The target is ArfGAP with dual PH domains 2 from primates, possibly a single domain of it: MGDRERNKKRLLELLQAAGTGNAHCADCGAADPDWASYKLGIFICLNCSGVHRNFPDISKVKSVRLDFWDDSIVEGLKGTMDSS

The starting binder is a nanobody of 123 residues: QVQLQESGGGLVQAGGSLRLSCAASGQTSSINAMGWFRQAPGKEREFVALIIGPRRSTYYADSVQGRFTISRDNAETTVYLQMNSLKPEDTAVYYCAAAARYYDVPGYFELYWGQGTQVTVSS

Predicted complex (target, then binder):
Amino acid sequence: MGDRERNKKRLLELLQAAGTGNAHCADCGAADPDWASYKLGIFICLNCSGVHRNFPDISKVKSVRLDFWDDSIVEGLKGTMDSS
Amino acid sequence: QVQLQESGGGLVQAGGSLRLSCAASGQTSSINAMGWFRQAPGKEREFVALIIGPRRSTYYADSVQGRFTISRDNAETTVYLQMNSLKPEDTAVYYCAAAARYYDVPGYFELYWGQGTQVTVSS
Repeated sequence: MGDRERNKKRLLELLQAAGTGNAHCADCGAADPDWASYKLGIFICLNCSGVHRNFPDISKVKSVRLDFWDDSIVEGLKGTMDSS
Repeated sequence: QVQLQESGGGLVQAGGSLRLSCAASGQTSSINAMGWFRQAPGKEREFVALIIGPRRSTYYADSVQGRFTISRDNAETTVYLQMNSLKPEDTAVYYCAAAARYYDVPGYFELYWGQGTQVTVSS
């Protein structure tokens, strides 16, 4: 399994982890968020990801499904989530 | 199509407190987030605080964490910045900002800015 596929699997496991609240957008509560702020360690919906793009000092967003995630970014996201 | 008006700025001694307000008018139903930025003379504008969405998630710059609190009223048209334990380094023009939906296109937001309110913290 290549890095791209492994990291996509890791993101989906984080999104689906029971008891985490990750199944709903952190900002608005919409179900099944498909974006993440890897600086803030949260999952967010498309609409809220658009808001975050206006605030690059605090938030860096990527699509879980469509963007490339290298190891360092996935580790950063996970690390920030664990320390929340 | 959103207008923002700040108030509450002024002169305060170090260690003191101020509360800034920002009232939004116009197409306020399109606003998803409101926040505060500041610009000191000779420096770039910097982020201070942000409140997002109906869950009212809050985010702060490291330099103000634990001292400043952002909040919104129940009508969601006014945002506040409670500034405690003020330092001379907090001296700046404080700008209110709002992220509002651009032409109802999902995921596209535009920033609107107020004219700013001066905060001066004397030592």

The site on the target takes in a loop from H24 to G29, L40 and I42, helical residues between L46 and N54, and the loop residues F55, D57 and I58. Both chains are numbered sequentially, with no antibody numbering scheme. Every structure and outcome here is a computed prediction, and none comes from an assay. Each variant is built on the best design so far and compared with it.

What does F109→Y do in the binder's CDR3, where F109 rests on target N47, G50 and V51 and makes a backbone hydrogen bond to N54? The variant is level with the start in silico and is not kept. Tyrosine covers the same helical patch, though the bond to N54 is no longer seen. The ring probably does the work, with little help from the added hydroxyl.

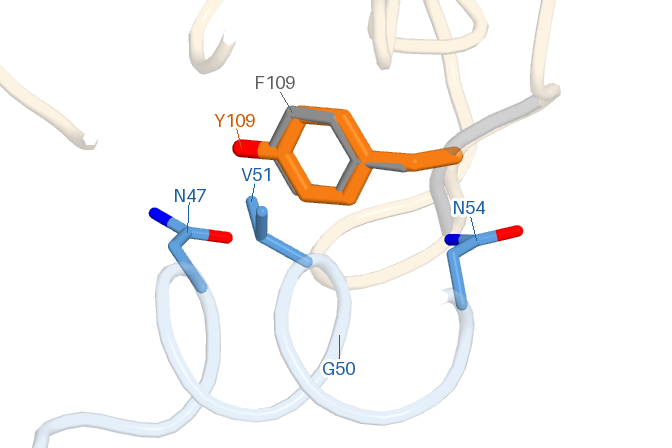
F109→Y beside target N47, G50, V51 and N54, with the old side chain gray, the new one orange and the target's residues blue. These views use one predicted model apiece and draw its polar contacts as dashes; the text follows the consensus of the predictions, so the two can differ.

Binder R55, in CDR2, lies along target D27, C28 and G29 and hydrogen-bonds to the backbones of C25 and D27. How does R55→A fare? There is no predicted change, and arginine stays. Alanine keeps the contact and the backbone-to-backbone bond with D27 but gives up the rest, while binder N32 leaves target V51 and binder F109 loses its bond to N54. The main chain at this position may matter more than the long side chain.

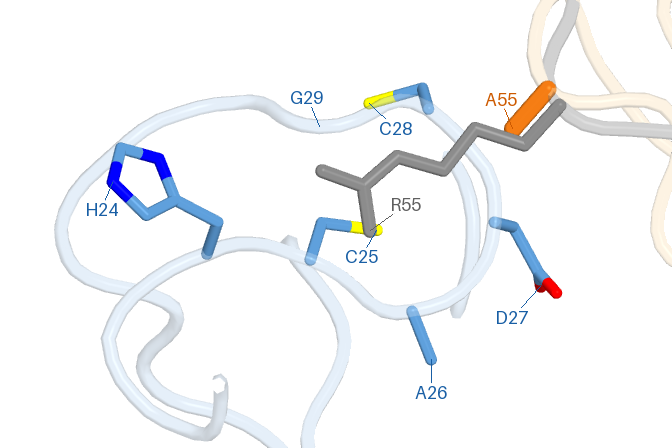
R55→A beside the target loop from H24 to G29.

What follows from G53→R + R55→G + S57→V + L111→E? In the binder's CDR2, G53 grazes target D27, R55 lines the C25 to G29 loop, and S57 hydrogen-bonds to D27 and the backbone of A26. In CDR3, L111 leans on target N54 and F55. The variant underperforms in silico and is dropped, with no reliable placement on the target. Valine lacks serine's hydroxyl and glutamate brings charge to a hydrophobic contact, but no single swap can be blamed.

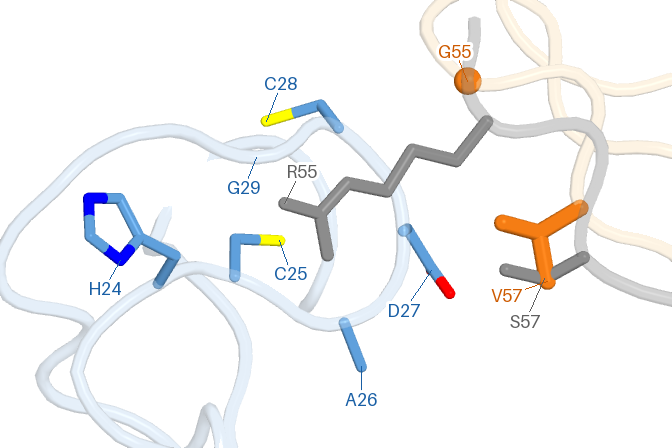
R55→G and S57→V beside target residues H24 to G29.

How does the binder respond to N32→G + A33→G + I52→V + F109→Y? In CDR1, N32 touches target V51 and A33 skims it. I52 in CDR2 meets target D27, V51 and H52, and F109 covers N47, G50 and V51. This is a predicted gain, and the variant becomes the best design so far.

Both glycines only brush target V51, and binder V52 keeps D27 and V51 while letting go of H52. Y109 retains the helical patch and the backbone bond to N54. Elsewhere, binder F47 reaches target F55, A99 reaches V51, and Y59 leaves I58. Smaller side chains around target V51 may let the surfaces fit more closely. F109→Y made no difference alone, but the credit cannot be pinned on any one swap.

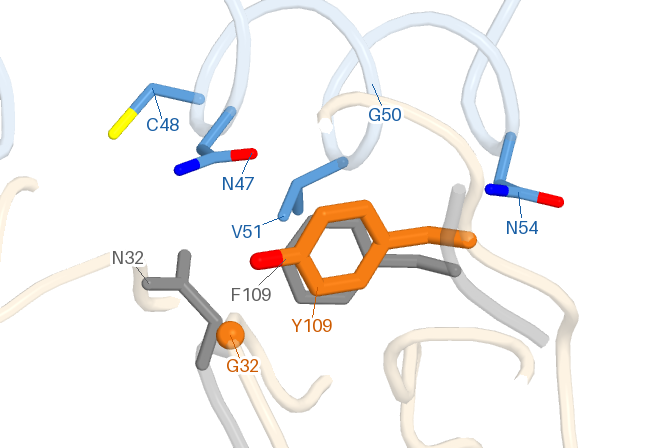
F109→Y and N32→G with target N47, C48, G50, V51 and N54.

What about G32→V + G53→S + G107→I + Y109→W? Binder G32 and G53 lightly touch target V51 and D27 respectively, G107 makes a backbone hydrogen bond to N47, and Y109 lies on the helix. A large predicted loss rules the variant out, and no dependable binding mode emerges. Every swap adds bulk, so crowding is plausible, as is the loss of backbone shapes that glycine allows.

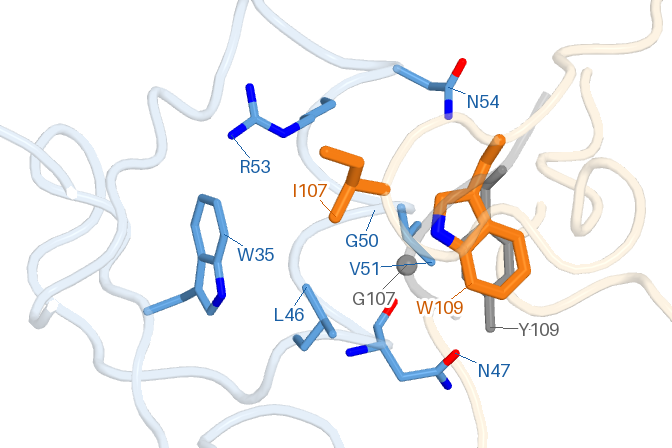
Y109→W and G107→I near target residues including L46, N47, G50, V51 and N54.

Binder V105, in CDR3, has no consistent contact with the target. What is the effect of V105→I? The prediction is essentially unchanged, so valine remains. Isoleucine finds no lasting partner either, which probably explains why its extra carbon counts for so little.

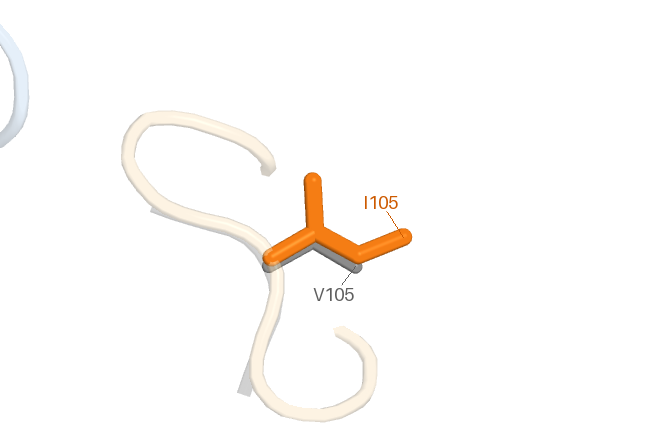
V105→I, with no target residue near enough to be drawn.

How does Y109→Q turn out, given that the binder's tyrosine spans target N47, G50 and V51 and bonds through its backbone to N54? It underperforms in silico and is set aside. Glutamine only grazes target R53 and N54, and binder G107 loses its hydrogen bond to N47. Target G50 has no side chain, so it likely leaves a flat spot on the helix that suits a ring better than a flexible polar chain.

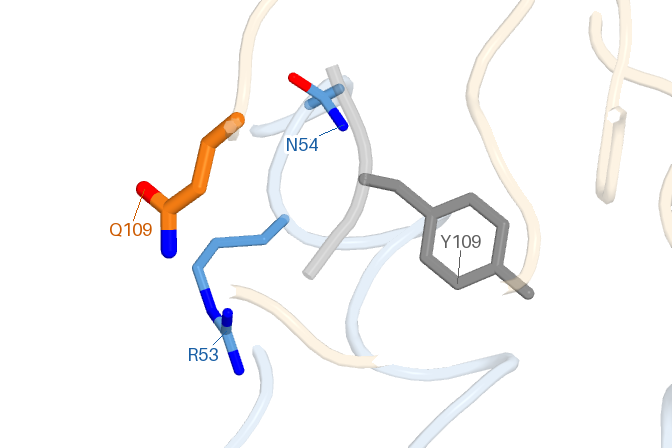
Y109→Q near target R53 and N54, with the old binder laid onto the new pose.

Binder V52 sits against target D27 and V51. What comes of V52→K? The result is a predicted loss, and valine is kept. Lysine forms a salt bridge with target D27 and reaches H52, while binder Y59 and A99 pick up target I58 and F55. However, binder R55 loses its bonds to the C25 and D27 backbones and its contact with C28, bonding to the A26 backbone instead. The salt bridge apparently does not repay the cost of fitting a long, charged side chain here and disturbing CDR2.

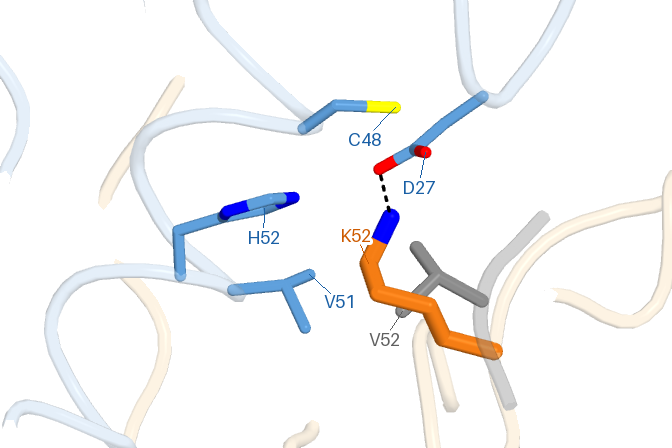
V52→K among target D27, C48, V51 and H52.

Where does G32→W + L50→V + S57→L + G107→N leave the design? Binder G32 skims target V51, L50 in CDR2 rests on F55, S57 hydrogen-bonds to A26 and D27, and the G107 backbone bonds to N47. The variant underperforms by a wide margin in silico, cannot be placed with confidence, and is discarded. Losing the serine hydroxyl, shortening the leucine or filling either glycine's space could each contribute.

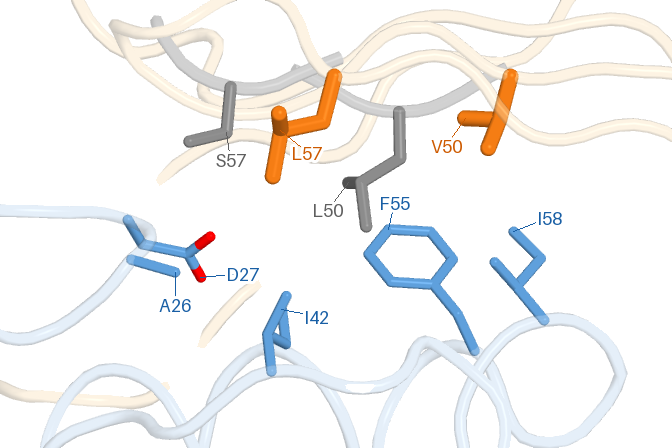
S57→L and L50→V with target A26, D27, I42, F55 and I58.

And G33→L + V52→H + Y109→M + L111→N? Binder G33, V52 and Y109 all border target V51, with V52 also meeting D27 and Y109 also covering N47 and G50. L111 lies against target N54 and F55. The predicted loss is large, the complex has no trustworthy structure, and the swaps are not kept. Together they add bulk near target V51, remove a ring and make a hydrophobic contact polar, effects this variant cannot separate.

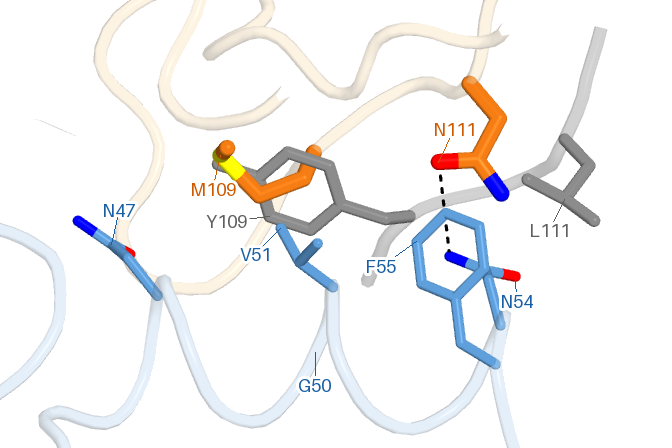
Y109→M and L111→N beside target N47, G50, V51, N54 and F55.

What happens with Y109→F, which restores the starting residue where the binder meets target N47, G50, V51 and N54? The two designs tie in silico, and tyrosine stays. Phenylalanine makes the same contacts, including the backbone bond to N54. The hydroxyl again looks dispensable, which suggests that the earlier gain came from among the swaps at binder positions 32, 33 and 52.

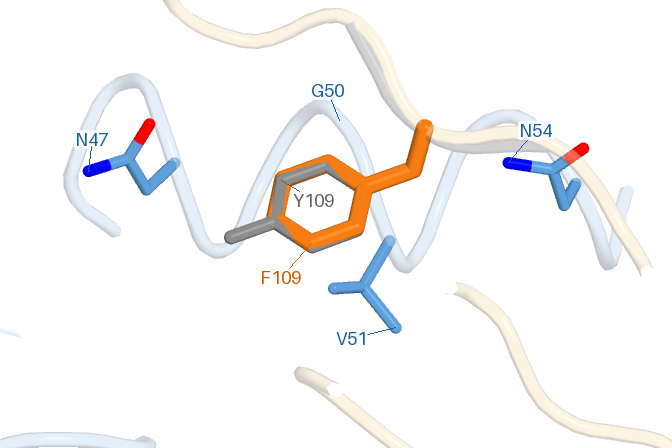
Y109→F against target N47, G50, V51 and N54.

Binder L111 nestles against target N54 and F55. How does L111→S compare? This single swap brings a large predicted loss and is rejected. Serine loses F55 and only just reaches N54. Binder A99 gains contact with both, but Y109 slips off target N47 and G50 toward R53, and G107 loses its bond to N47. Leucine's hydrophobic bulk seems both to cover target F55 and to hold the rest of CDR3 in position on the helix.

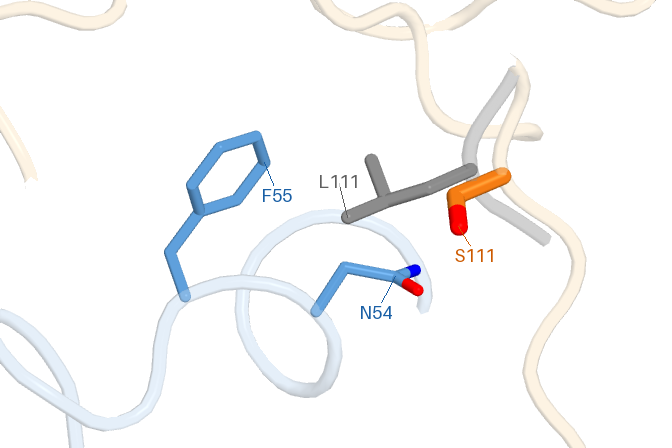
L111→S next to target N54 and F55.

What is predicted for L50→A + G53→D + P106→T + Y109→N? Binder L50 contacts target F55, G53 brushes D27, P106 in CDR3 brushes L46 and N47, and Y109 covers the helical patch. The variant heavily underperforms in silico and goes no further, with no credible arrangement on the target. Aspartate near target D27 could be repelled, and asparagine at binder position 109 resembles the polar glutamine tried earlier, though neither explanation is isolated here.

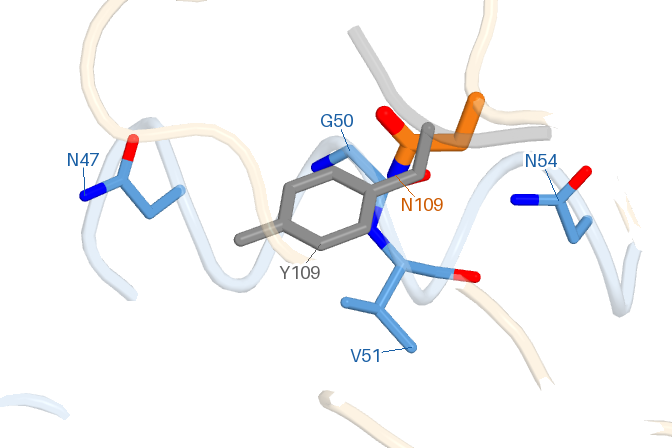
Y109→N facing target N47, G50, V51 and N54.

Binder G32 makes only glancing contact with target V51. What does G32→S bring? It brings a predicted loss, so glycine stays. Serine touches V51 just as lightly, and the contacts do not explain the result. CDR1 may favor a backbone shape that glycine adopts more easily.

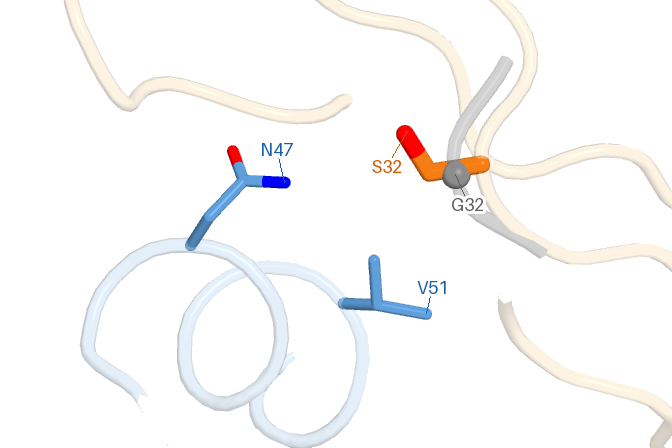
G32→S near target N47 and V51.

How does L50→A do on its own, at the position where the binder's leucine presses on target F55? The variant underperforms in silico and is not carried forward. Alanine still touches F55, and binder Y59 and A99 gain target I58 and N54. Yet binder V52 loses target D27, R55 loses G29, and S57 loses its bond to the A26 backbone. Leucine probably fills space that keeps CDR2 lined up with the target loop.

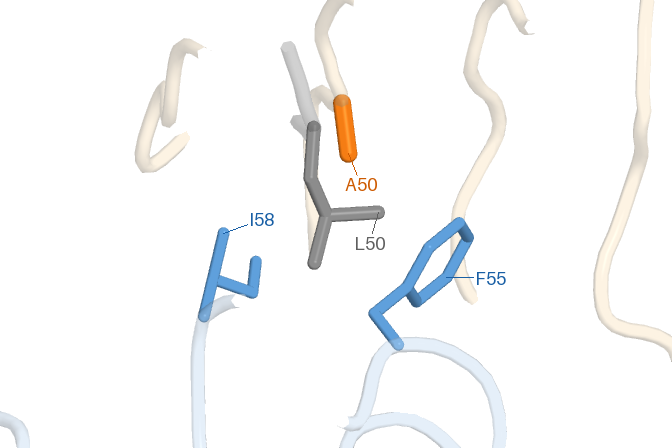
L50→A beside target F55 and I58.

Binder P54, in CDR2, lies against target C28. What results from P54→S? The variant outperforms the best design so far in silico and takes its place. Serine makes a backbone-to-backbone hydrogen bond with target D27 and also bonds to the C28 backbone. Proline has neither a backbone NH nor a hydroxyl, so serine likely helps by offering hydrogen-bond donors to the exposed main chain of this loop.

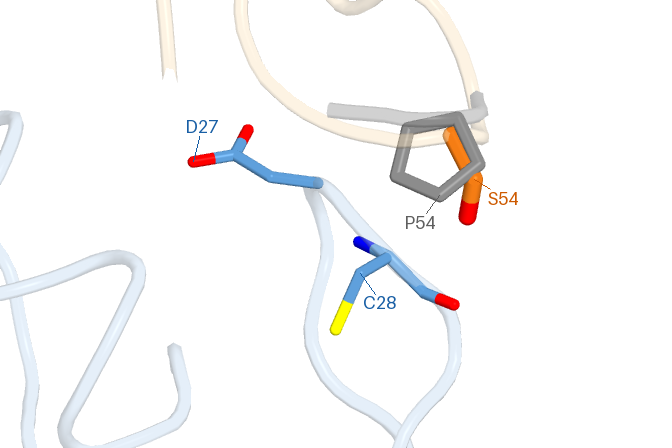
P54→S alongside target D27 and C28.

What does CDR2 make of S54→I + R55→K + S57→I + Y59→F? Binder S54, R55 and S57 hydrogen-bond along the target stretch from C25 to C28, while Y59 bonds to D27 and touches L40, I42 and H52. The outcome is a large predicted loss, and the variant is dropped.

Binder I54 merely rests on target C28, K55 keeps only the contact and backbone bond with D27, I57 grazes A26 and D27, and F59 lies on L40 and I58 without bonding to D27. Binder L50 and A99 gain target I58 and F55, but V52 loses D27 and V51. Since alanine was tolerated at binder position 55, removing the hydroxyls at 54, 57 and 59 is the likelier cause, though their shares are unknown.

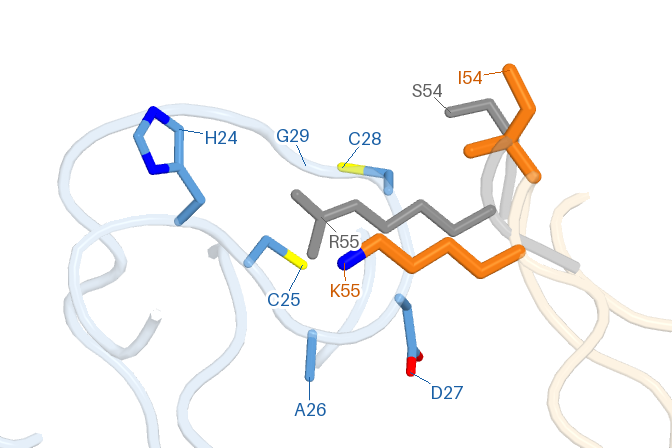
R55→K and S54→I along target residues H24 to G29.

Binder Y102, in CDR3, does not stay in contact with any target residue. How does Y102→V fare? It comes out about even in silico, and tyrosine is retained. Valine also makes no regular contact, so this position probably contributes little to the interface.

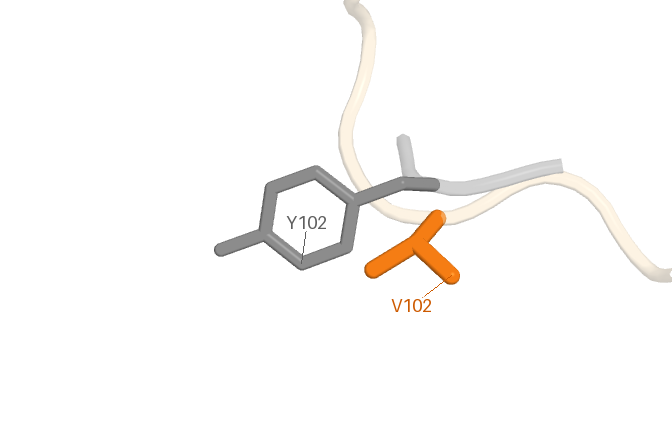
Y102→V, with no target residue close enough to appear.

The best design overall carries N32→G + A33→G + I52→V + P54→S + F109→Y. It far outperforms the start in silico, and its predicted interface is moderately confident.

Its sequence is: QVQLQESGGGLVQAGGSLRLSCAASGQTSSIGGMGWFRQAPGKEREFVALIVGSRRSTYYADSVQGRFTISRDNAETTVYLQMNSLKPEDTAVYYCAAAARYYDVPGYYELYWGQGTQVTVSS

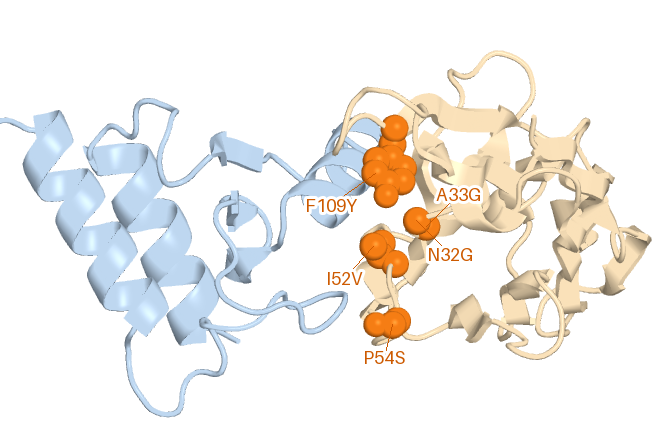
The whole final complex, with the target pale blue, the binder pale orange and the side chains that differ from the start as orange spheres.

The predictions favor a binder that meets the target loop around D27 with hydrogen bonds. Serine at binder position 54 has the most direct support, while S57 and Y59 supply further bonds but were changed only in groups. At binder position 55, the backbone bond appears to matter more than arginine's side chain.

Target F55 calls for hydrophobic cover, from leucines at binder positions 50 and 111 alongside framework F37 and F47. The helix face at target N47, G50 and V51 favors phenylalanine or tyrosine at binder position 109, with the G107 backbone bonding to N47 nearby. Around target V51, the favored combination is compact: glycines at binder positions 32 and 33 and valine at 52. Binder positions 102 and 105 tolerate the swaps tried.

The predictions argue against shrinking either leucine, replacing the ring at binder position 109 with a polar chain, adding even a serine at 32, putting lysine at 52 despite its salt bridge, or trading CDR2's hydroxyls together for hydrophobic groups.